Interviewer: The target is a DUF3788 domain-containing protein from the Terrabacteria group: MLAERIDALYDMDRIWDSGGKGWSYELKWRRGGKTLCALYAKEDSIGFMVILGKAEREKFEALRGGFSPQIWAVYDAARTYHDGKWIMFEPTDESLFDDFMRLLAIKRRLNRKSR

The starting nanobody, numbered sequentially along its chain, is: QVQLQESGGGLVQAGGSLRLSCAASGSGLIPVRSGWYRQAPGKEREFVAGIDFLGDTDYADSVKGRFTISRDNAKNTVYLQMNSLKPEDTAVYYCAVSKSFEGYGGRRSEDYYDYWGQGTQVTVSS

Co-folded model of the target and the binder:
């Protein structure tokens, strides 16, 4: 499950809320007033949101060979606002979950230790 | 599946330099973490250097300041630049990669590497 993968790598506060338009639930991973990512849920669908600031976008763009084409398609279509580029994925299976973990690593270093 | 091919090994005089290469094929994505290990005759295989897909590096104490790991993402190739070589660096050098974040990409443990090359011999004469 995607949330379990995120929790395995990041020791962060999990904030549950209502999901807003078309979503039943929102789960954000936050620490120190900053949000890593958000998961959205309804019946048989999930949404995965990451906001990338300018420095993070530069890192991401330098790694074109590090991500599946579907990631780039969503990234290229996403809008940039004052707080960053809002990248929303709506996966239908687990095929992109490793890509999502790579994307999170660009935004924030892994903070759970494993030996 | 990922296939790894090391190259660049050989015989060199103490104080000399070699550059090892590890080319990856089969997979479309660069690995989460790539590393170099070595095994001298009669010894256990030991960690030498590692690099993750973001470029963060780690080195065994015995090679710090002499060896540099790097990666060319366009060629999907990892390098180990070995300077100031000593006879005790003589070993078979193996490259290894991990494709997943299981175990936090493993610091130095071999258990976190999924694919291994066949090895290339480095011999440093006194």
């Amino acid at each position: 499950m995607l949330a379990e993968r995120i929790d395995a790598l990041y020791d962060m506060d999990r904030i549950w809320d209502s999901g807003g338009k078309g979503w039943s639930y929102e789960l954000k991973w936050r620490r120190g007033g900053k949000t890593l990512c958000a998961l959205y849920a309804k019946e048989d669908s999930i949404g995965f949101m990451v906001i990338l600031g300018k420095a993070e976008r530069e890192k991401f763009e330098a790694l074109r060979g590090g991500f599946s084409p579907q990631i780039w398609a969503v990234y290229d279509a996403a809008r940039t606002y004052h707080d960053g580029k809002w990248i929303m994925f709506e996966p239908t299976d687990e095929s992109l979950f490793d890509d999502f973990m790579r994307l999170l690593a660009i935004k924030r270093r892994l903070n759970r230790k494993s030996r | 599946q990922v296939q790894l091919q090391e190259s660049g090994g050989g015989l060199v005089q103490a104080g000399g330099s070699l550059r090892l290469s590890c080319a990856a094929s089969g997979s479309g994505l660069i690995p989460v973490r790539s590393g170099w290990y070595r095994q001298a005759p009669g010894k256990e295989r030991e960690f030498v250097a590692g690099i993750d897909f973001l470029g963060d590096t780690d080195y065994a104490d015995s090679v710090k300041g002499r060896f540099t790991i790097s990666r060319d993402n366009a060629k999907n190739t990892v390098y180990l630049q070995m300077n100031s070589l000593k006879p005790e660096d003589t070993a078979v050098y193996y490259c290894a990669v991990s494709k997943s974040f299981e175990g936090y990409g493993g610091r130095r443990s071999e258990d976190y590497y999924d694919y291994w090359g066949q090895g290339t011999q480095v011999t440093v004469s006194s």

Designer: The structures and binding effects, however plausible, are computed rather than measured.

Interviewer: Which better describes the nanobody mutant L54I/G105R in the predictions: a stronger binder than the starting design, or a weaker one?

Designer: A stronger one, so it becomes the current lead. In CDR2, I54 rests on target A105 and I106, as leucine does. In CDR3, glycine has no lasting contact, whereas R105 lies against target R112 and R115 and hydrogen-bonds to the backbone of K113 and R115. These contacts may outweigh the repulsion between arginines, though neither mutation is tested alone.

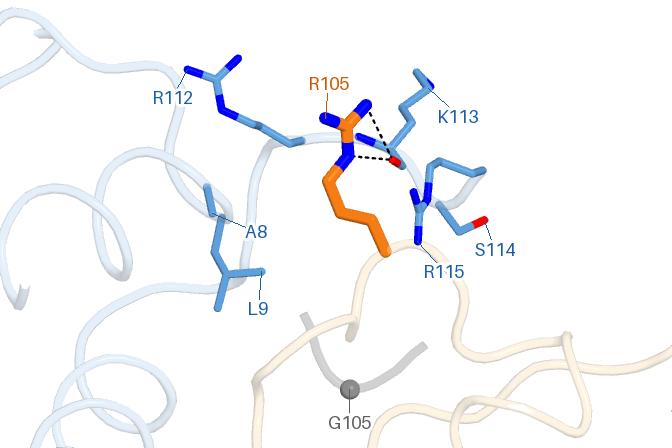
G105R near target A8, L9 and R112 to R115, with the old binder laid onto the new pose, the old side chain gray, the new one orange and target residues blue. Dashes in these pictures mark polar contacts in a single prediction; the text counts only contacts that most of the models share.

Interviewer: Does R108D sacrifice predicted binding strength?

Designer: No, strength improves, and the mutation is kept. Binder R108 has no steady partner, while aspartate hydrogen-bonds to target S114. That loop also holds R112, K113 and R115, so a negative charge probably suits it better.

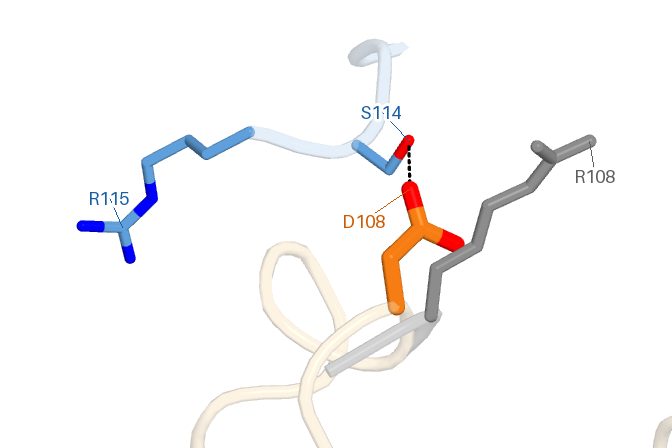
R108D beside target S114 and R115.

Interviewer: Is K99W/E102T predicted to bind more strongly or more weakly than the current lead?

Designer: Far more weakly. Binder K99 makes a backbone hydrogen bond to target R102, and binder E102 forms a salt bridge with target R5. Both disappear, leaving tryptophan grazing target R102 and threonine grazing target L9. Binder S100 also loses its hydrogen bond to target D98. The lost polar contacts are a likely cause, but the blame cannot be divided between the mutations.

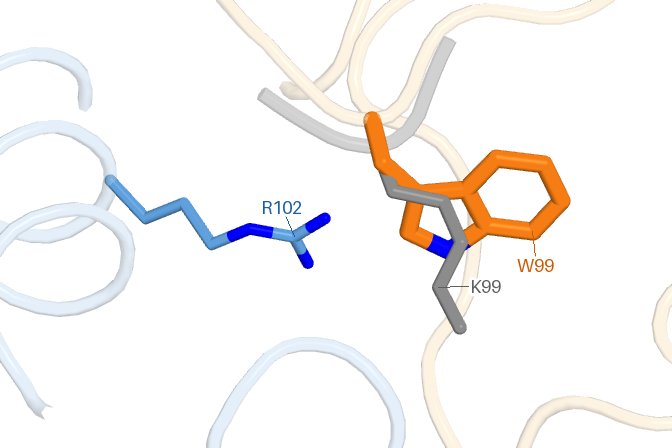
K99W beside target R102.

Interviewer: Does F53V represent an improvement in modelled binding?

Designer: No, a large regression. The CDR2 phenylalanine spans target L63, G66, F67, R102 and I106. With valine, the nanobody cannot be placed reliably. Valine is also hydrophobic, but presumably too short to cover this patch.

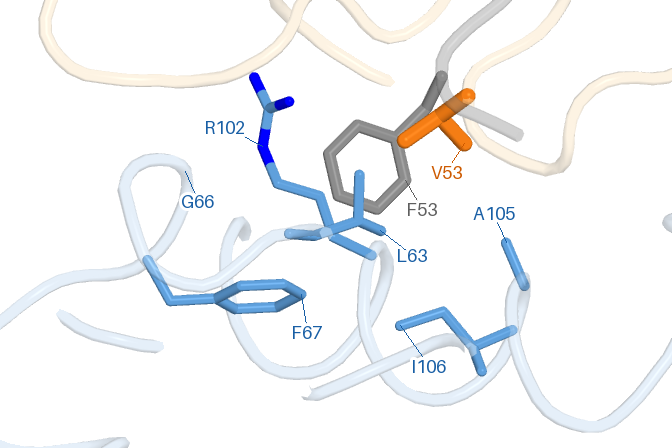
F53V among target L63, G66, F67, R102, A105 and I106.

Interviewer: Is predicted binding enhanced by R105Y?

Designer: No, it is essentially unaltered, and the current lead keeps arginine. Tyrosine retains the backbone bond with target R115 and trades contacts with R112 and K113 for ones with L9 and S114. Meanwhile, binder E102 loses its salt bridge. The gains and losses may simply cancel.

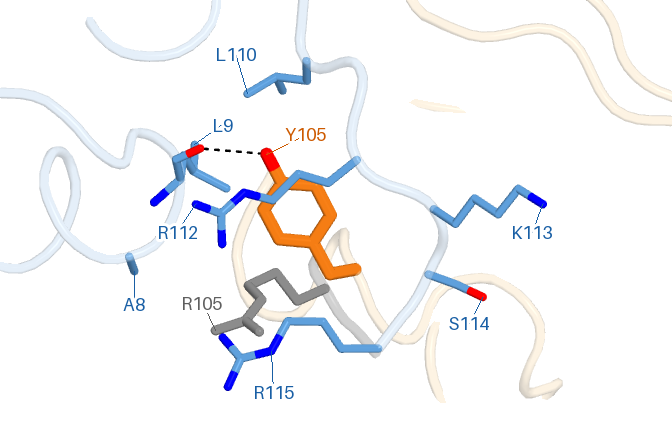
R105Y near target A8, L9, L110 and R112 to R115.

Interviewer: Which better describes I30Y: a stronger predicted binder than the current lead, or a weaker one?

Designer: A stronger one, and it is carried forward. In CDR1, tyrosine keeps isoleucine's backbone bonds and its packing against target L63, G65 and G66. It adds a hydrogen bond to the G65 backbone, and binder L29 regains contact with target R102. A broad ring plausibly lies well against glycines, which leave the backbone exposed.

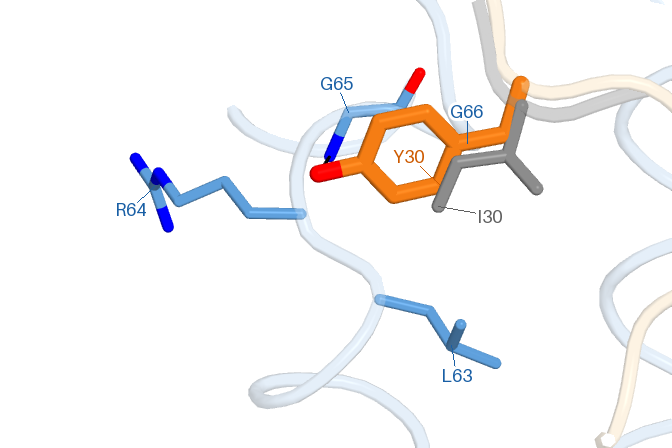
I30Y beside target L63, R64, G65 and G66.

Interviewer: Does D56G sacrifice computed binding strength?

Designer: Yes, it does. Binder D56 forms a salt bridge with target R109, which glycine hardly reaches. Binder D52 takes over the pairing, but the bridge between binder E102 and target R5 is lost, as is the contact of binder F53 with target I106. The substitute bridge apparently falls short of compensating.

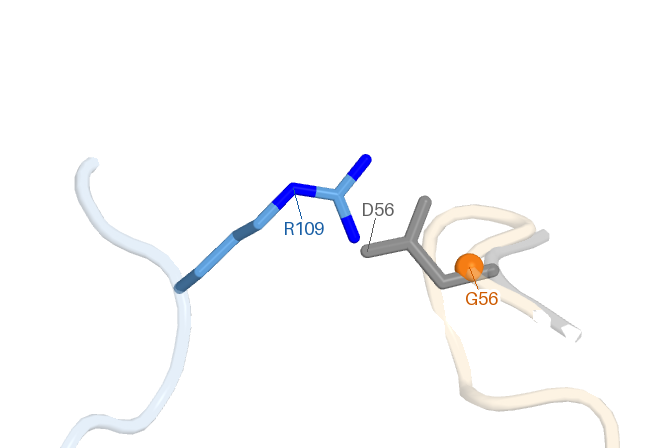
D56G beside target R109.

Interviewer: Is S100K/R107N expected to be a stronger or weaker binder than the current lead?

Designer: Much weaker. Binder S100 hydrogen-bonds to target D98, and binder R107 to target S114. Lysine might seem a natural partner for aspartate, but it may not fit where serine does. The mutant has no dependable bound structure, and either change could be responsible.

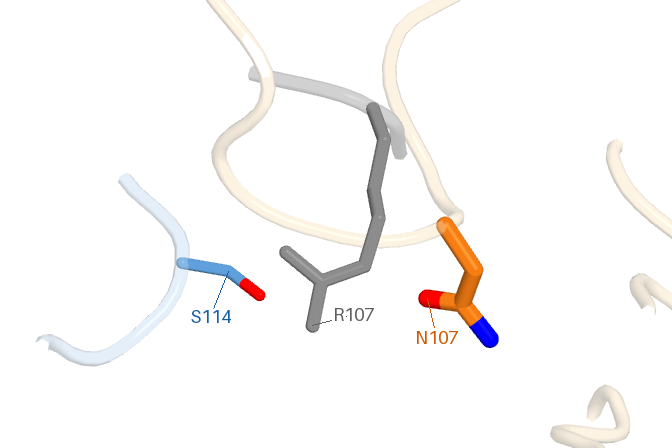
R107N near target S114, with the mutant laid onto the earlier design's pose.

Interviewer: Does E102Y represent a predicted improvement in binding?

Designer: No, a regression. Glutamate lies against target R5 and pairs with its charge, whereas tyrosine only brushes target L9. Like threonine in the earlier double mutant, it is neutral, which suggests that the negative charge is useful here.

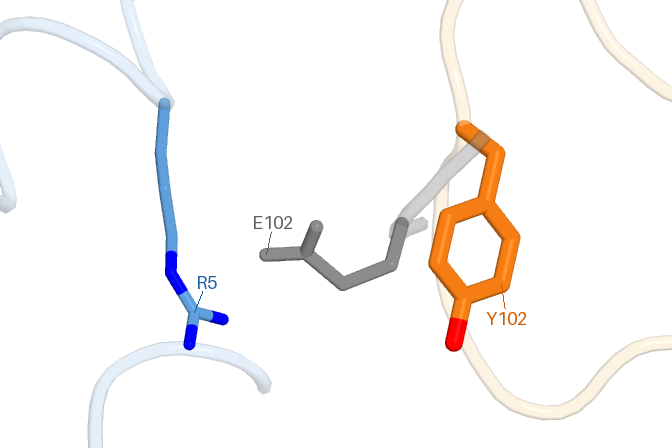
E102Y beside target R5.

Interviewer: Is modelled binding enhanced by L29F?

Designer: No, it is diminished. Leucine nestles against target G66, F67 and R102, while phenylalanine finds no stable contact. Binder Y30 also loses its backbone pairing with target G65, and binder F53 its contact with target G66. The larger ring seems to unsettle its neighbours.

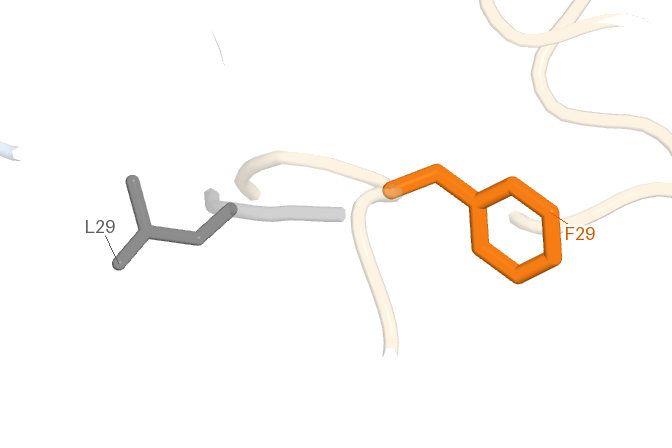
L29F, with the old binder laid onto the new pose and no target residue close enough to draw.

Interviewer: Which better describes R107V in the predictions: a stronger binder than the current lead, or a weaker one?

Designer: A far weaker one. Arginine's hydrogen bond to target S114 goes, and valine offers nothing lasting in its place. Binder R105 also comes away from target R112, and binder F53 from target I106. One hydrogen bond hardly explains so large a drop, so the branched valine may also reshape CDR3.

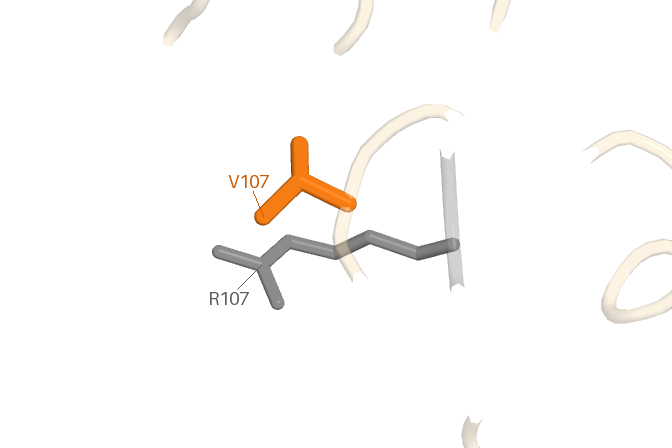
R107V, with the old binder laid onto the new pose and no target residue near enough to show.

Interviewer: Does F101A/D108E sacrifice predicted binding strength?

Designer: Yes, a great deal. Binder F101 sits against target L9, M101, R102 and A105, while binder D108 only skims target S114 in the current lead. No convincing arrangement emerges for the mutant. Removing the ring is the likelier cause, although this pair cannot establish that.

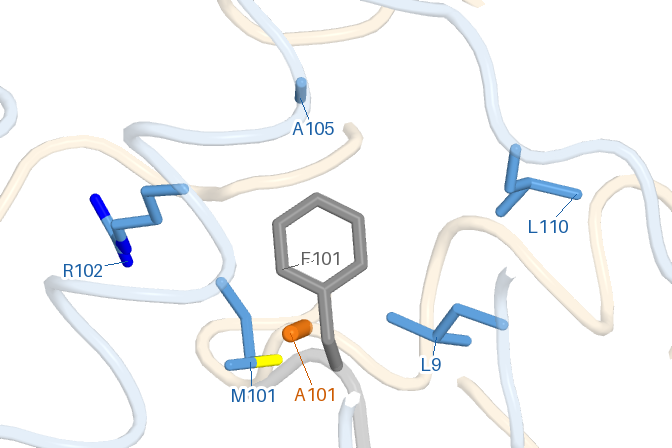
F101A among target L9, M101, R102, A105 and L110.

Interviewer: Is Y30S computed to be a stronger or weaker binder than the current lead?

Designer: Far weaker. Serine preserves the hydrogen bonds to target G65 and R102 but gives up the packing against L63, G65 and G66. This suggests that the position needs side-chain bulk as well as hydrogen bonds.

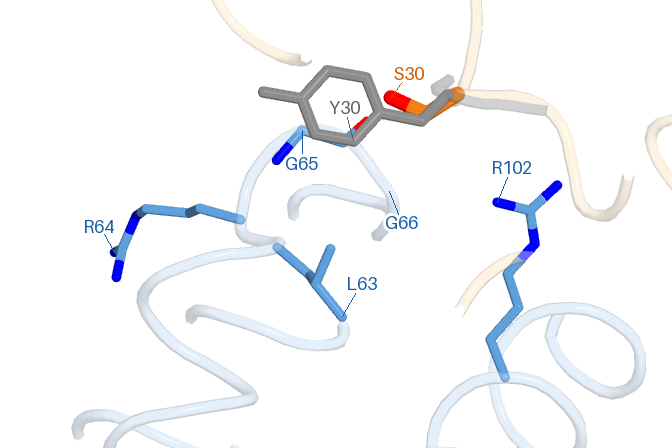
Y30S near target L63, R64, G65, G66 and R102.

Interviewer: Does V32Y represent an improvement in expected binding?

Designer: No, a severe regression. This CDR1 valine touches target R102, which binder L29, F53 and F101 also surround. Tyrosine yields no trustworthy complex, perhaps because that crowded spot has no room for another ring.

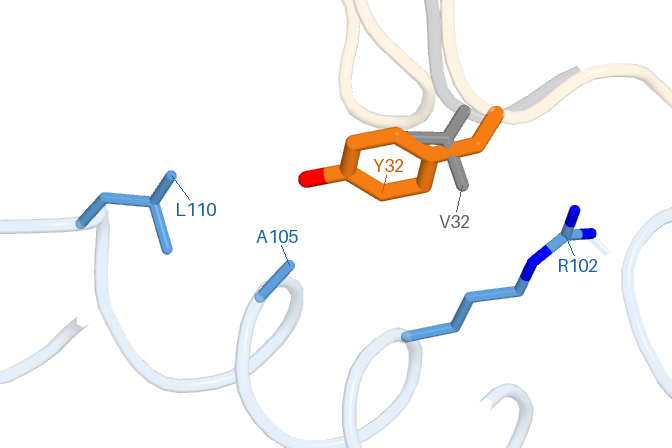
V32Y near target R102, A105 and L110.

Interviewer: Is predicted binding enhanced by F101Y?

Designer: Yes, it is enhanced, and this mutant becomes the current lead. Tyrosine keeps the ring's contacts with target L9, M101, R102 and A105, and also reaches L110. No new hydrogen bond appears, so the benefit probably comes from fuller packing.

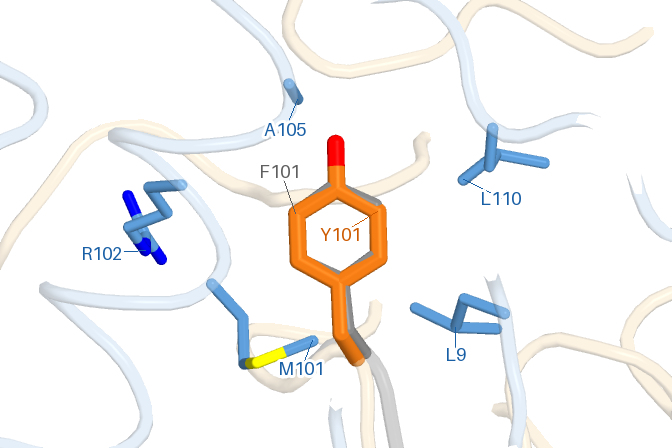
F101Y among target L9, M101, R102, A105 and L110.

Interviewer: Which better describes Y101R: a stronger modelled binder than the current lead, or a weaker one?

Designer: A much weaker one. Tyrosine covers a largely hydrophobic patch, and with arginine there is no reliable bound position. A flexible, positive side chain is probably a poor replacement for a ring there, especially beside target R102.

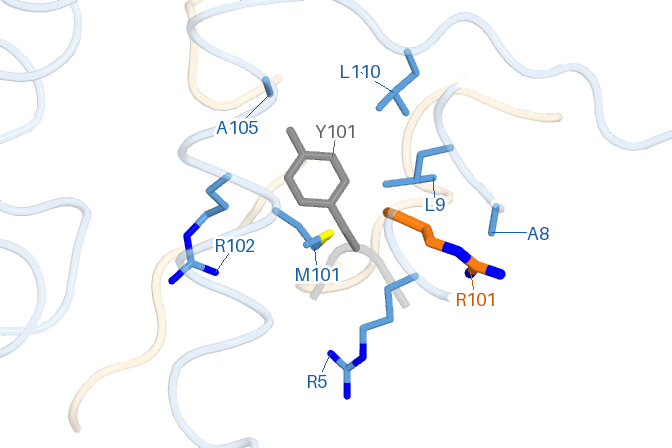
Y101R among target R5, A8, L9, M101, R102, A105 and L110.

Interviewer: Does Y30P sacrifice predicted binding strength?

Designer: Yes, heavily. Proline still touches target G66 and keeps the backbone bond to R102, but loses the packing on L63 and G65. The backbone pairing with G65 also goes, consistent with proline lacking an amide hydrogen. As with serine, the reduced packing probably matters.

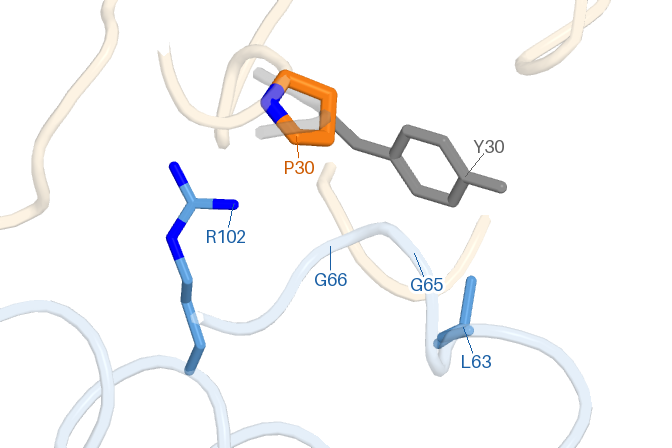
Y30P near target L63, G65, G66 and R102.

Interviewer: Which design is best overall?

Designer: The one carrying I30Y/L54I/F101Y/G105R/R108D. It is predicted to bind far better than the starting nanobody, with a confidently modelled interface.

Its sequence is: QVQLQESGGGLVQAGGSLRLSCAASGSGLYPVRSGWYRQAPGKEREFVAGIDFIGDTDYADSVKGRFTISRDNAKNTVYLQMNSLKPEDTAVYYCAVSKSYEGYRGRDSEDYYDYWGQGTQVTVSS

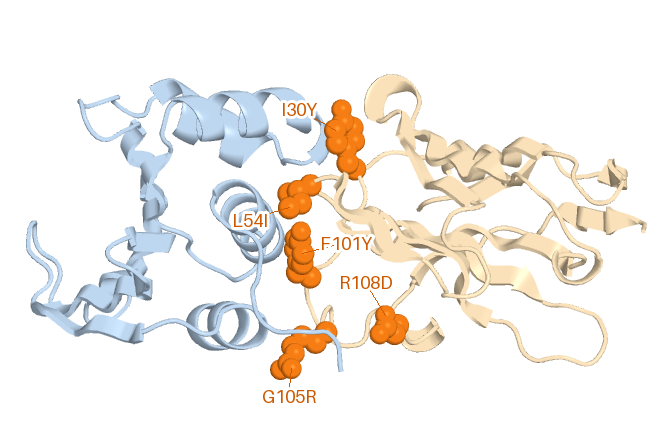
The whole final complex, with the target pale blue, the binder pale orange and the side chains that differ from the start as orange spheres.

Interviewer: What does this target want from a binder?

Designer: The predictions favor aromatic packing around target R102. Binder Y30 covers target L63, G65 and G66, binder F53 spans the patch containing target F67 and I106, and binder Y101 reaches target L9, M101 and L110. Alongside them, binder L29 and V32 do better as aliphatic side chains than as the larger rings tried.

Around that core, they favor acidic residues facing the target's basic patches: binder D56 at target R109, binder E102 at target R5, and binder D108 at the loop containing target S114. Charge is not the whole story, since that same loop accepts arginine or tyrosine at binder position 105, and arginine far outperforms valine at 107. Binder K99 and S100 are reasonable to keep for their hydrogen bonds, though neither is changed alone.

The changes to avoid, according to the predictions, are shrinking the rings at binder positions 30 and 53, making 101 non-aromatic, crowding 29 or 32, and removing the negative charge at 56 or 102.